# A minibinder against a RusA family endonuclease

The target was a RusA family crossover junction endodeoxyribonuclease from Acetobacterium wieringae, or possibly one domain of it. The site took in the face and exposed edge of a β-sheet, with neighboring loops and helices.

Target sequence: MSDSIRFSIPGPPMGKGQTRLSKGGFDFTPEHILDYENRVKNVCIEKCQQRQANYGGQVAVDITAFYAIPSSCSEKKQAEIRNGARPVKKPDLDNIAKIILDALNHVAWQDDKQVVCMVLTKKYAAVPCVSVGVHYLE

Starting minibinder, 84 residues: ETALERFEKKTNQPSPKAKIFRFLRDTLLRIFESPEEEEEDADEVDEIEIKFVHVDEDDEDKEELEELAELLLEYLRERRRRRR

Here is the predicted structure of the unmutated complex.
């Protein structure tokens, strides 16, 4: 009976919500995005083998995206990363949050309107992943 | 009195916001207390965003949450720098 769950999605962070500027400007979801969303759902379901008792109440979410440090990166670029230079690597934290929240609808909670607070963190690691914590406030 | 001590007072109040303050405190403390095995590079990438969404309280309450959260975040960043 924990008031929170935590799980890690393997692989490079992925984002959603950017609009591909195809010549038609149409909104669509590529298959690799759908596959990632399913991975997020499955990882969450394995950690949460039973439905959360209060999955209809207020929820807070923390997301830490671990980006890989390219080994082929020049010495200058590695130094910029190490000197606290902001990483400009895609996807942005907002897009990562979007794909995680969309994937967890009807899994970790009923509707992402229940999410009242988020903490989003960008880090680098040798093995890329996304760590997600879901905190049931009610 | 430090920002952390001010924040702790908010987490002890009997209010709906106390749960959000507790979440923020616990989460930010965890982020700044990362394990040492991969910690050598963690200080370089310290991009943290805190978002309050769908808070139906007065705008005044939302602004208080945002202000206190930013104060705590800055306190933790400063504390980590001094420990290094």

The binder laid its second helix across the sheet and paired its first strand with the edge. All structures and changes in binding described here were predicted, not measured. Each mutant was made from the best design so far, the incumbent, and compared with it. Mutations always refer to the binder, and target residues are identified as such.

## The helix on the sheet face

The first mutant was K19M/F23N/D41W. K19 had touched target L137 and hydrogen-bonded to its backbone, F23 had covered target A60, V61, D62, C117, V119 and H135, and D41 had leaned on target R82. Predicted binding was much weaker, and no reliable complex emerged. I suspected the exchange of a broad aromatic ring for a small polar amide, though the other mutations could have contributed.

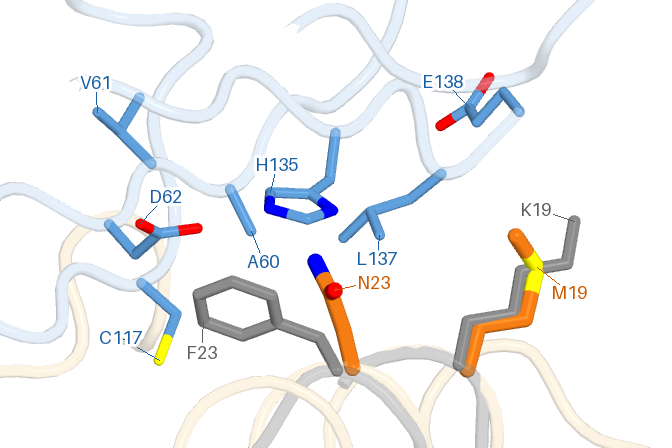
F23N and K19M laid onto the earlier pose near target A60, C117, H135 and L137, with old side chains gray, new ones orange and target residues blue. In every panel, a dashed line is a polar contact in that particular model; only those that persist from model to model count as bonds in the text.

F23E/E47Q replaced the same ring, along with a glutamate that had touched target L93 and formed a salt bridge and backbone hydrogen bond with target K122. Computed binding went down sharply, leaving the pose uncertain. A carboxylate would probably sit badly on a largely nonpolar patch beside target D62, and glutamine could not keep the salt bridge.

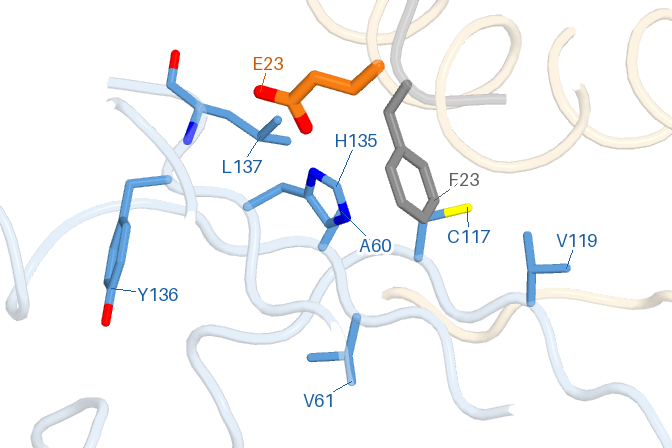
F23E laid onto the earlier pose, with target A60, V61, C117, V119 and H135.

F23L/R30K/V53I kept the chemical class of each residue. Besides F23, it altered R30, which had formed a salt bridge with target D62 close to the like charge of target R6, and V53, which had packed and backbone-paired with target V116. Predicted affinity was far lower, with no dependable placement. Shape and reach may have mattered as well as class, but no single mutation could be blamed.

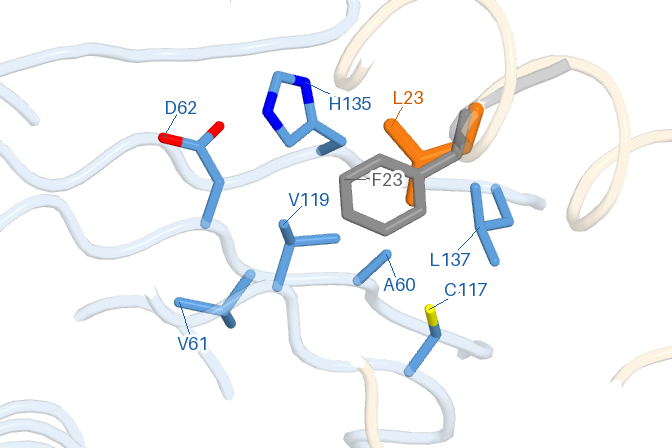
F23L beside target A60, V61, D62, C117, V119 and H135.

## The strand and its flanking loops

V45G/V53L/H54S changed the loops at both ends of the binder strand. V45 had rested on target Y124 and V53 on target V116, while H54 had touched target K113 and hydrogen-bonded to its backbone. Predicted binding was essentially unchanged, so the starting design stayed. G45 made no lasting contact, L53 kept the backbone bond and spread onto target V115 and M118, and S54 touched target V116. The old side chains seemed dispensable, unless gains and losses had canceled.

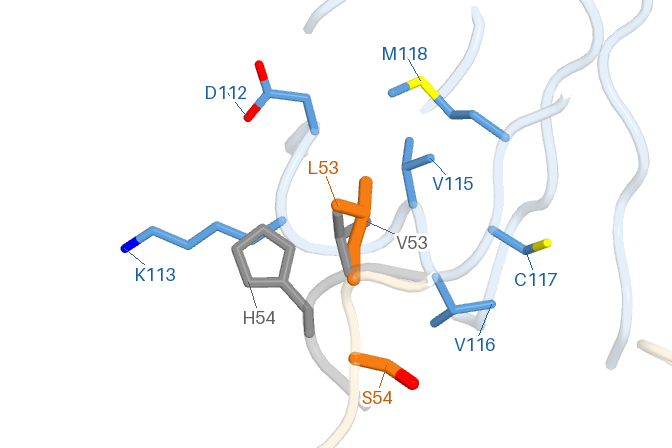
V53L and H54S near target K113, V115, V116 and M118.

R30Y/E49L removed the arginine paired with target D62 and a strand glutamate. E49 had touched target L93, lain near the like charge of target D94 and backbone-bonded to target L120. The mutant was predicted to bind far more weakly and could not be placed with confidence. Losing the salt bridge was a plausible cause, although the two mutations were not separated here.

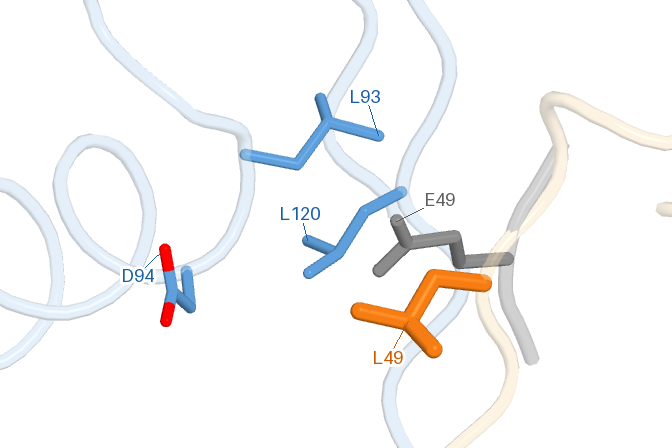
E49L, from R30Y/E49L, with target L93, D94 and L120.

V45A/E49L repeated that strand mutation while trimming the valine that had met target Y124. Computed binding stayed about level. A45 touched target G84, and L49 kept both the packing on target L93 and the bond to target L120. Leucine was thus tolerated, which pointed to R30Y as the likelier culprit in the previous mutant. Removing the acid near target D94 brought no evident gain.

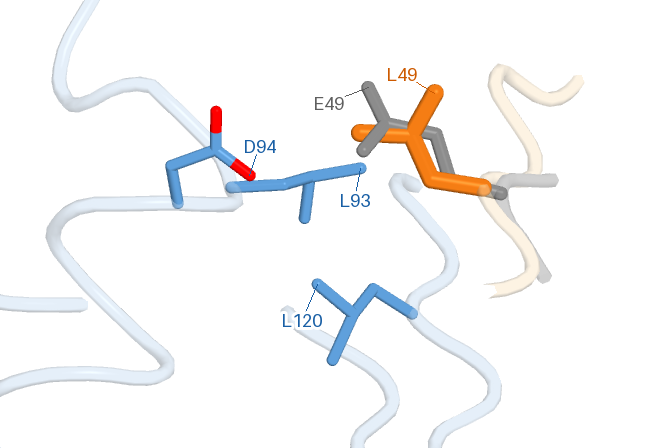
E49L, from V45A/E49L, with target L93, D94 and L120.

## The rim and the helix–strand pairing

In K19L/E44T, the lysine had been bonded to the backbone of target L137 and the glutamate had only grazed target R82. There was no appreciable change in predicted affinity. L19 gave up the hydrogen bond but packed against target L137 and E138, and T44 made a backbone bond to target R82. Nonpolar contact appeared to be an acceptable substitute at position 19.

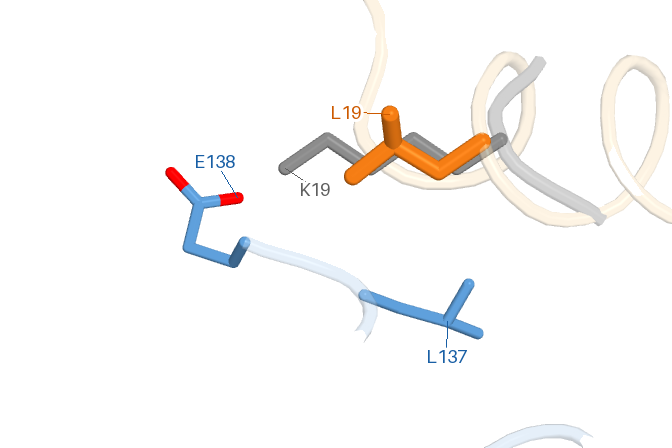
K19L next to target L137 and E138.

T27N/V45Q/I48H put polar groups where T27 had packed on target D62 and V119, V45 on target Y124, and I48 on target T121. Predicted binding was much weaker, with no convincing pose. Since position 45 had accepted both glycine and alanine, I leaned toward disturbed packing at 27 or 48. Each had lost a β-branched side chain lying against the sheet.

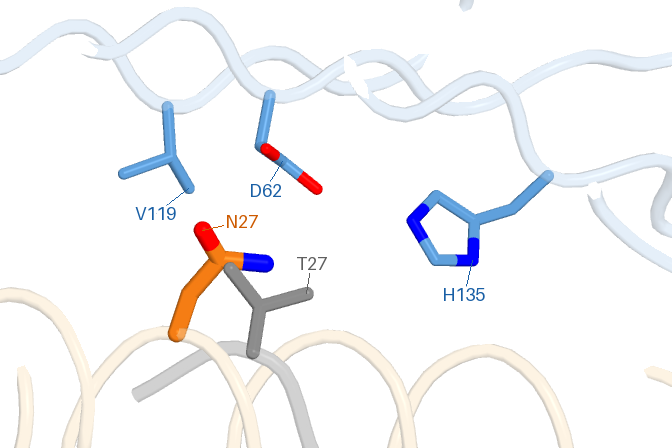
T27N near target D62, V119 and H135.

Next came L28N/R30Q/K51W. L28 had just brushed target V119, and R30 had paired with target D62. K51 had formed a salt bridge with target D94, lain across target M118 and L120, and backbone-bonded to the methionine. Computed binding went down steeply, and the complex was poorly defined. Two favorable charge pairs had been removed at once, and a polar residue at 28 might also have loosened the binder's own core.

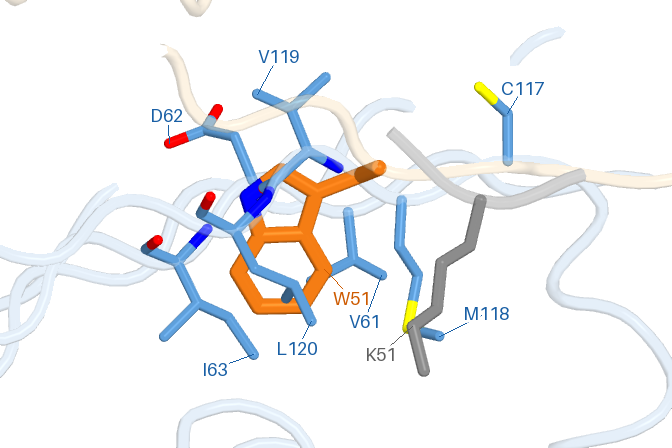
K51W laid onto the earlier pose, with target C117, M118, V119 and L120.

F23K/E44D/H54N altered the ring on the sheet face, the glutamate near target R82 and the histidine on target K113. Predicted affinity was much lower, and the binder shifted. K23 formed a salt bridge with target D3 and touched target L137, D44 paired with target K123, and N54 hydrogen-bonded to the backbone of target D112, K113 and V115. Meanwhile K19 lost target L137 and I20 lost target C117. The new polar contacts apparently could not make up for displacing the helix from its nonpolar seat.

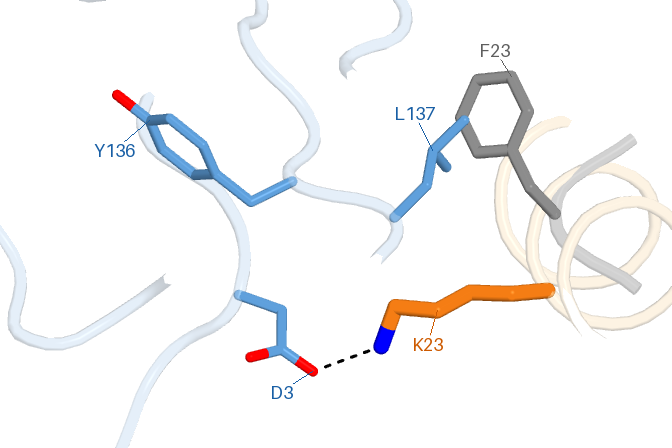
F23K with target D3, Y136 and L137, the old binder laid onto the new pose.

## The loops and the helix anchor

E44K/V45G/R79K involved the light touch of E44 on target R82, the contact of V45 with target Y124, and a third-helix arginine with no regular partner. The mutant was predicted to bind about as tightly as the incumbent. K44 only skimmed target N83, G84 and A85, while G45 and K79 made no persistent contact. That even a charge reversal was tolerated suggested this stretch of loop contributed little.

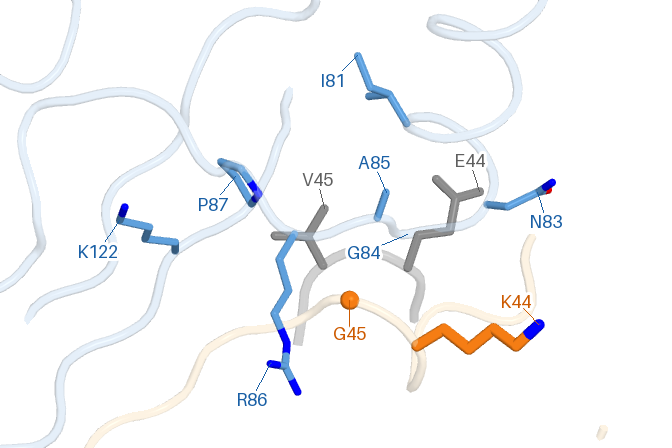
V45G and E44K near target N83, G84 and A85.

R30T/F52G shortened the partner of target D62 and removed a ring that had packed on target C117. Predicted binding was far weaker, and no trustworthy pose was found. Threonine could not supply the salt bridge, and glycine would probably leave a gap beside the cysteine while making the backbone more flexible. Either might have been enough.

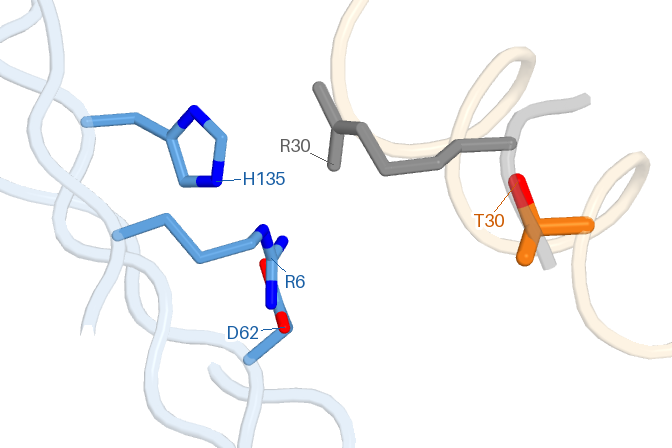
R30T with target R6, D62 and H135.

I50N/H54L changed an isoleucine in slight contact with target M118 and V119, and the histidine bonded to target K113. Computed binding went down a long way, and the binder's position became uncertain. Serine had been acceptable at 54, so the histidine's hydrogen bond was an unlikely explanation. I50 may have supported the strand from within the binder, or leucine may have fitted poorly at 54.

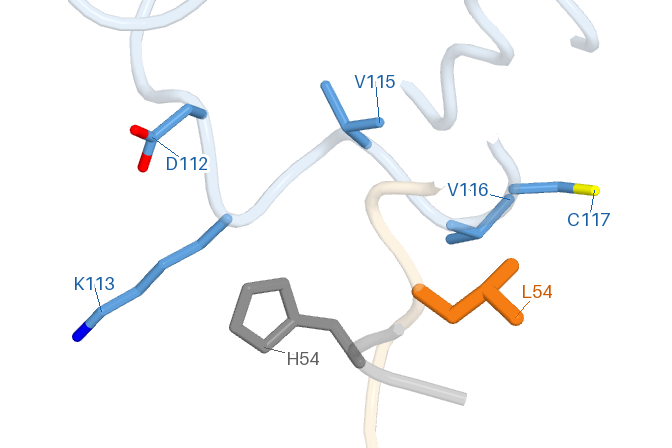
H54L laid onto the earlier pose, beside target D112, K113, V115 and V116.

## The periphery and the sheet edge

K19R/E37Y/E57W replaced the lysine at target L137 and two loop glutamates that had no stable target contact. Predicted binding was stronger, and this mutant became the incumbent. R19 kept the lysine's packing and hydrogen bond, while neither Y37 nor W57 engaged the target consistently. The contacts therefore did not explain the gain, and none of the mutations had been tested alone.

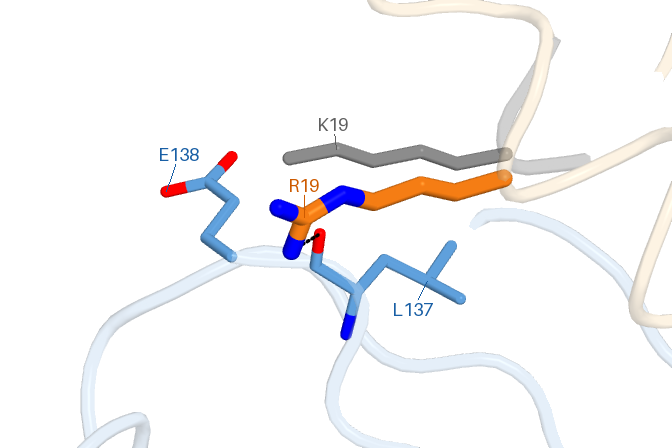
K19R beside target L137 and E138.

On that background, E47W/E49W changed the strand residues backbone-paired with target K122 and L120, which had also touched target K122 and L93, respectively. Predicted affinity was far lower, with no well-defined complex. Leucine had fitted at 49, but two neighboring indoles may have crowded the strand pairing. The loss of the acid beside target K122 could have added to the cost.

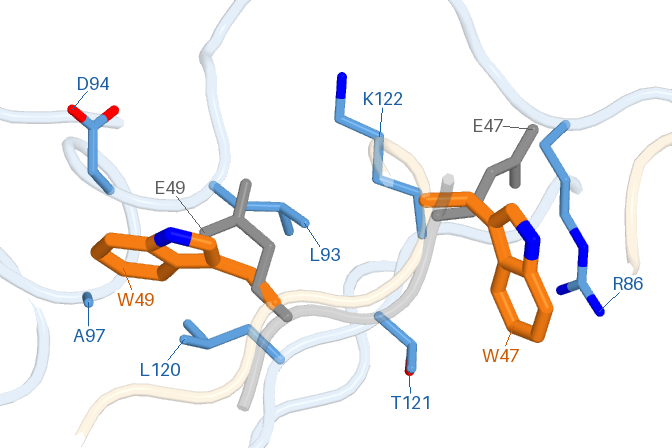
E49W and E47W near target L93, D94, L120 and K122.

E40I/V53P, also built on K19R/E37Y/E57W, replaced a glutamate with no settled contact and the valine backbone-bonded to target V116. The mutant was predicted to bind more tightly and became the incumbent. I40 lightly touched target A125 and A126. P53 packed on target V115 and V116 without the backbone bond, and I31 lost its bond to target K123. Proline may have stiffened the end of the strand, but its effect could not be separated from that of E40I.

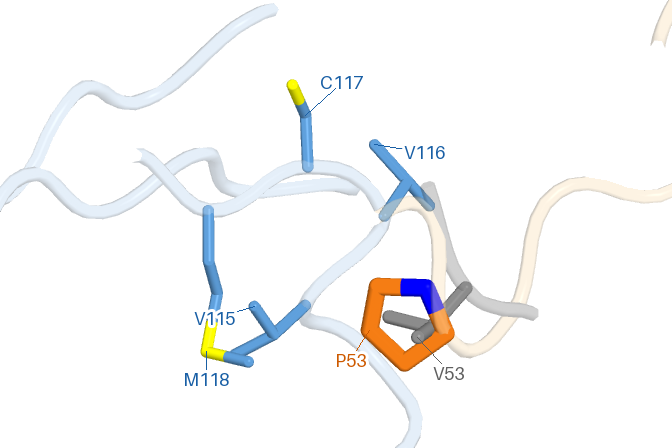
V53P with target V115, V116, C117 and M118.

## What the target wants

The best design carried K19R/E37Y/E40I/V53P/E57W. Its predicted binding was much stronger than that of the starting design, and its interface was confidently modelled.

Final sequence: ETALERFEKKTNQPSPKARIFRFLRDTLLRIFESPEYEEIDADEVDEIEIKFPHVDWDDEDKEELEELAELLLEYLRERRRRRR

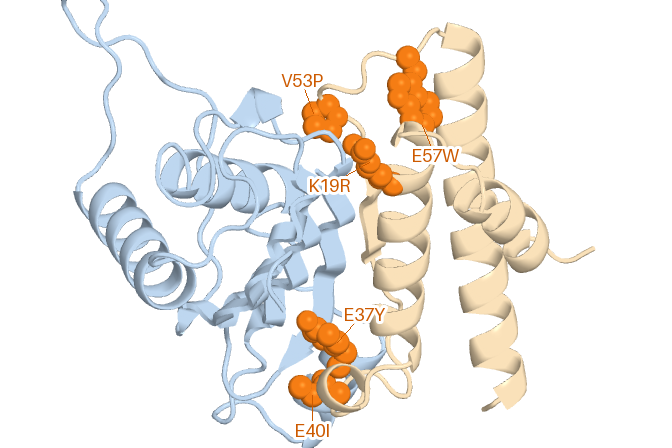
The final complex, with the target pale blue, the binder pale orange and side chains that differ from the start as orange spheres.

In this model Y37 had found a seat, packing on target T64, F66 and K123 and hydrogen-bonding to target R6 and S131. R19 still touched target L137, though without its hydrogen bond.

The predictions favored a helix with phenylalanine at 23 over the patch around target V61, C117 and V119, and arginine at 30 paired with target D62. Every mutant that changed either had much weaker predicted binding, although each carried other mutations too. Around them, I20, L24, T27, I31 and F52 supplied mostly nonpolar packing.

Along the edge, the models favored backbone pairing through binder positions 47, 49 and 51, with an acid at 47 facing target K122 and a lysine at 51 facing target D94. Position 49 accepted glutamate or leucine. Positions 19, 44, 45, 53 and 54 allowed more variety, and the best design combined arginine at 19, tyrosine at 37 and proline at 53 with fewer acidic loop residues. The predictions argued against charged or smaller residues at 23, paired bulky rings on the strand and, more tentatively, polar replacements for L28, I48 and I50.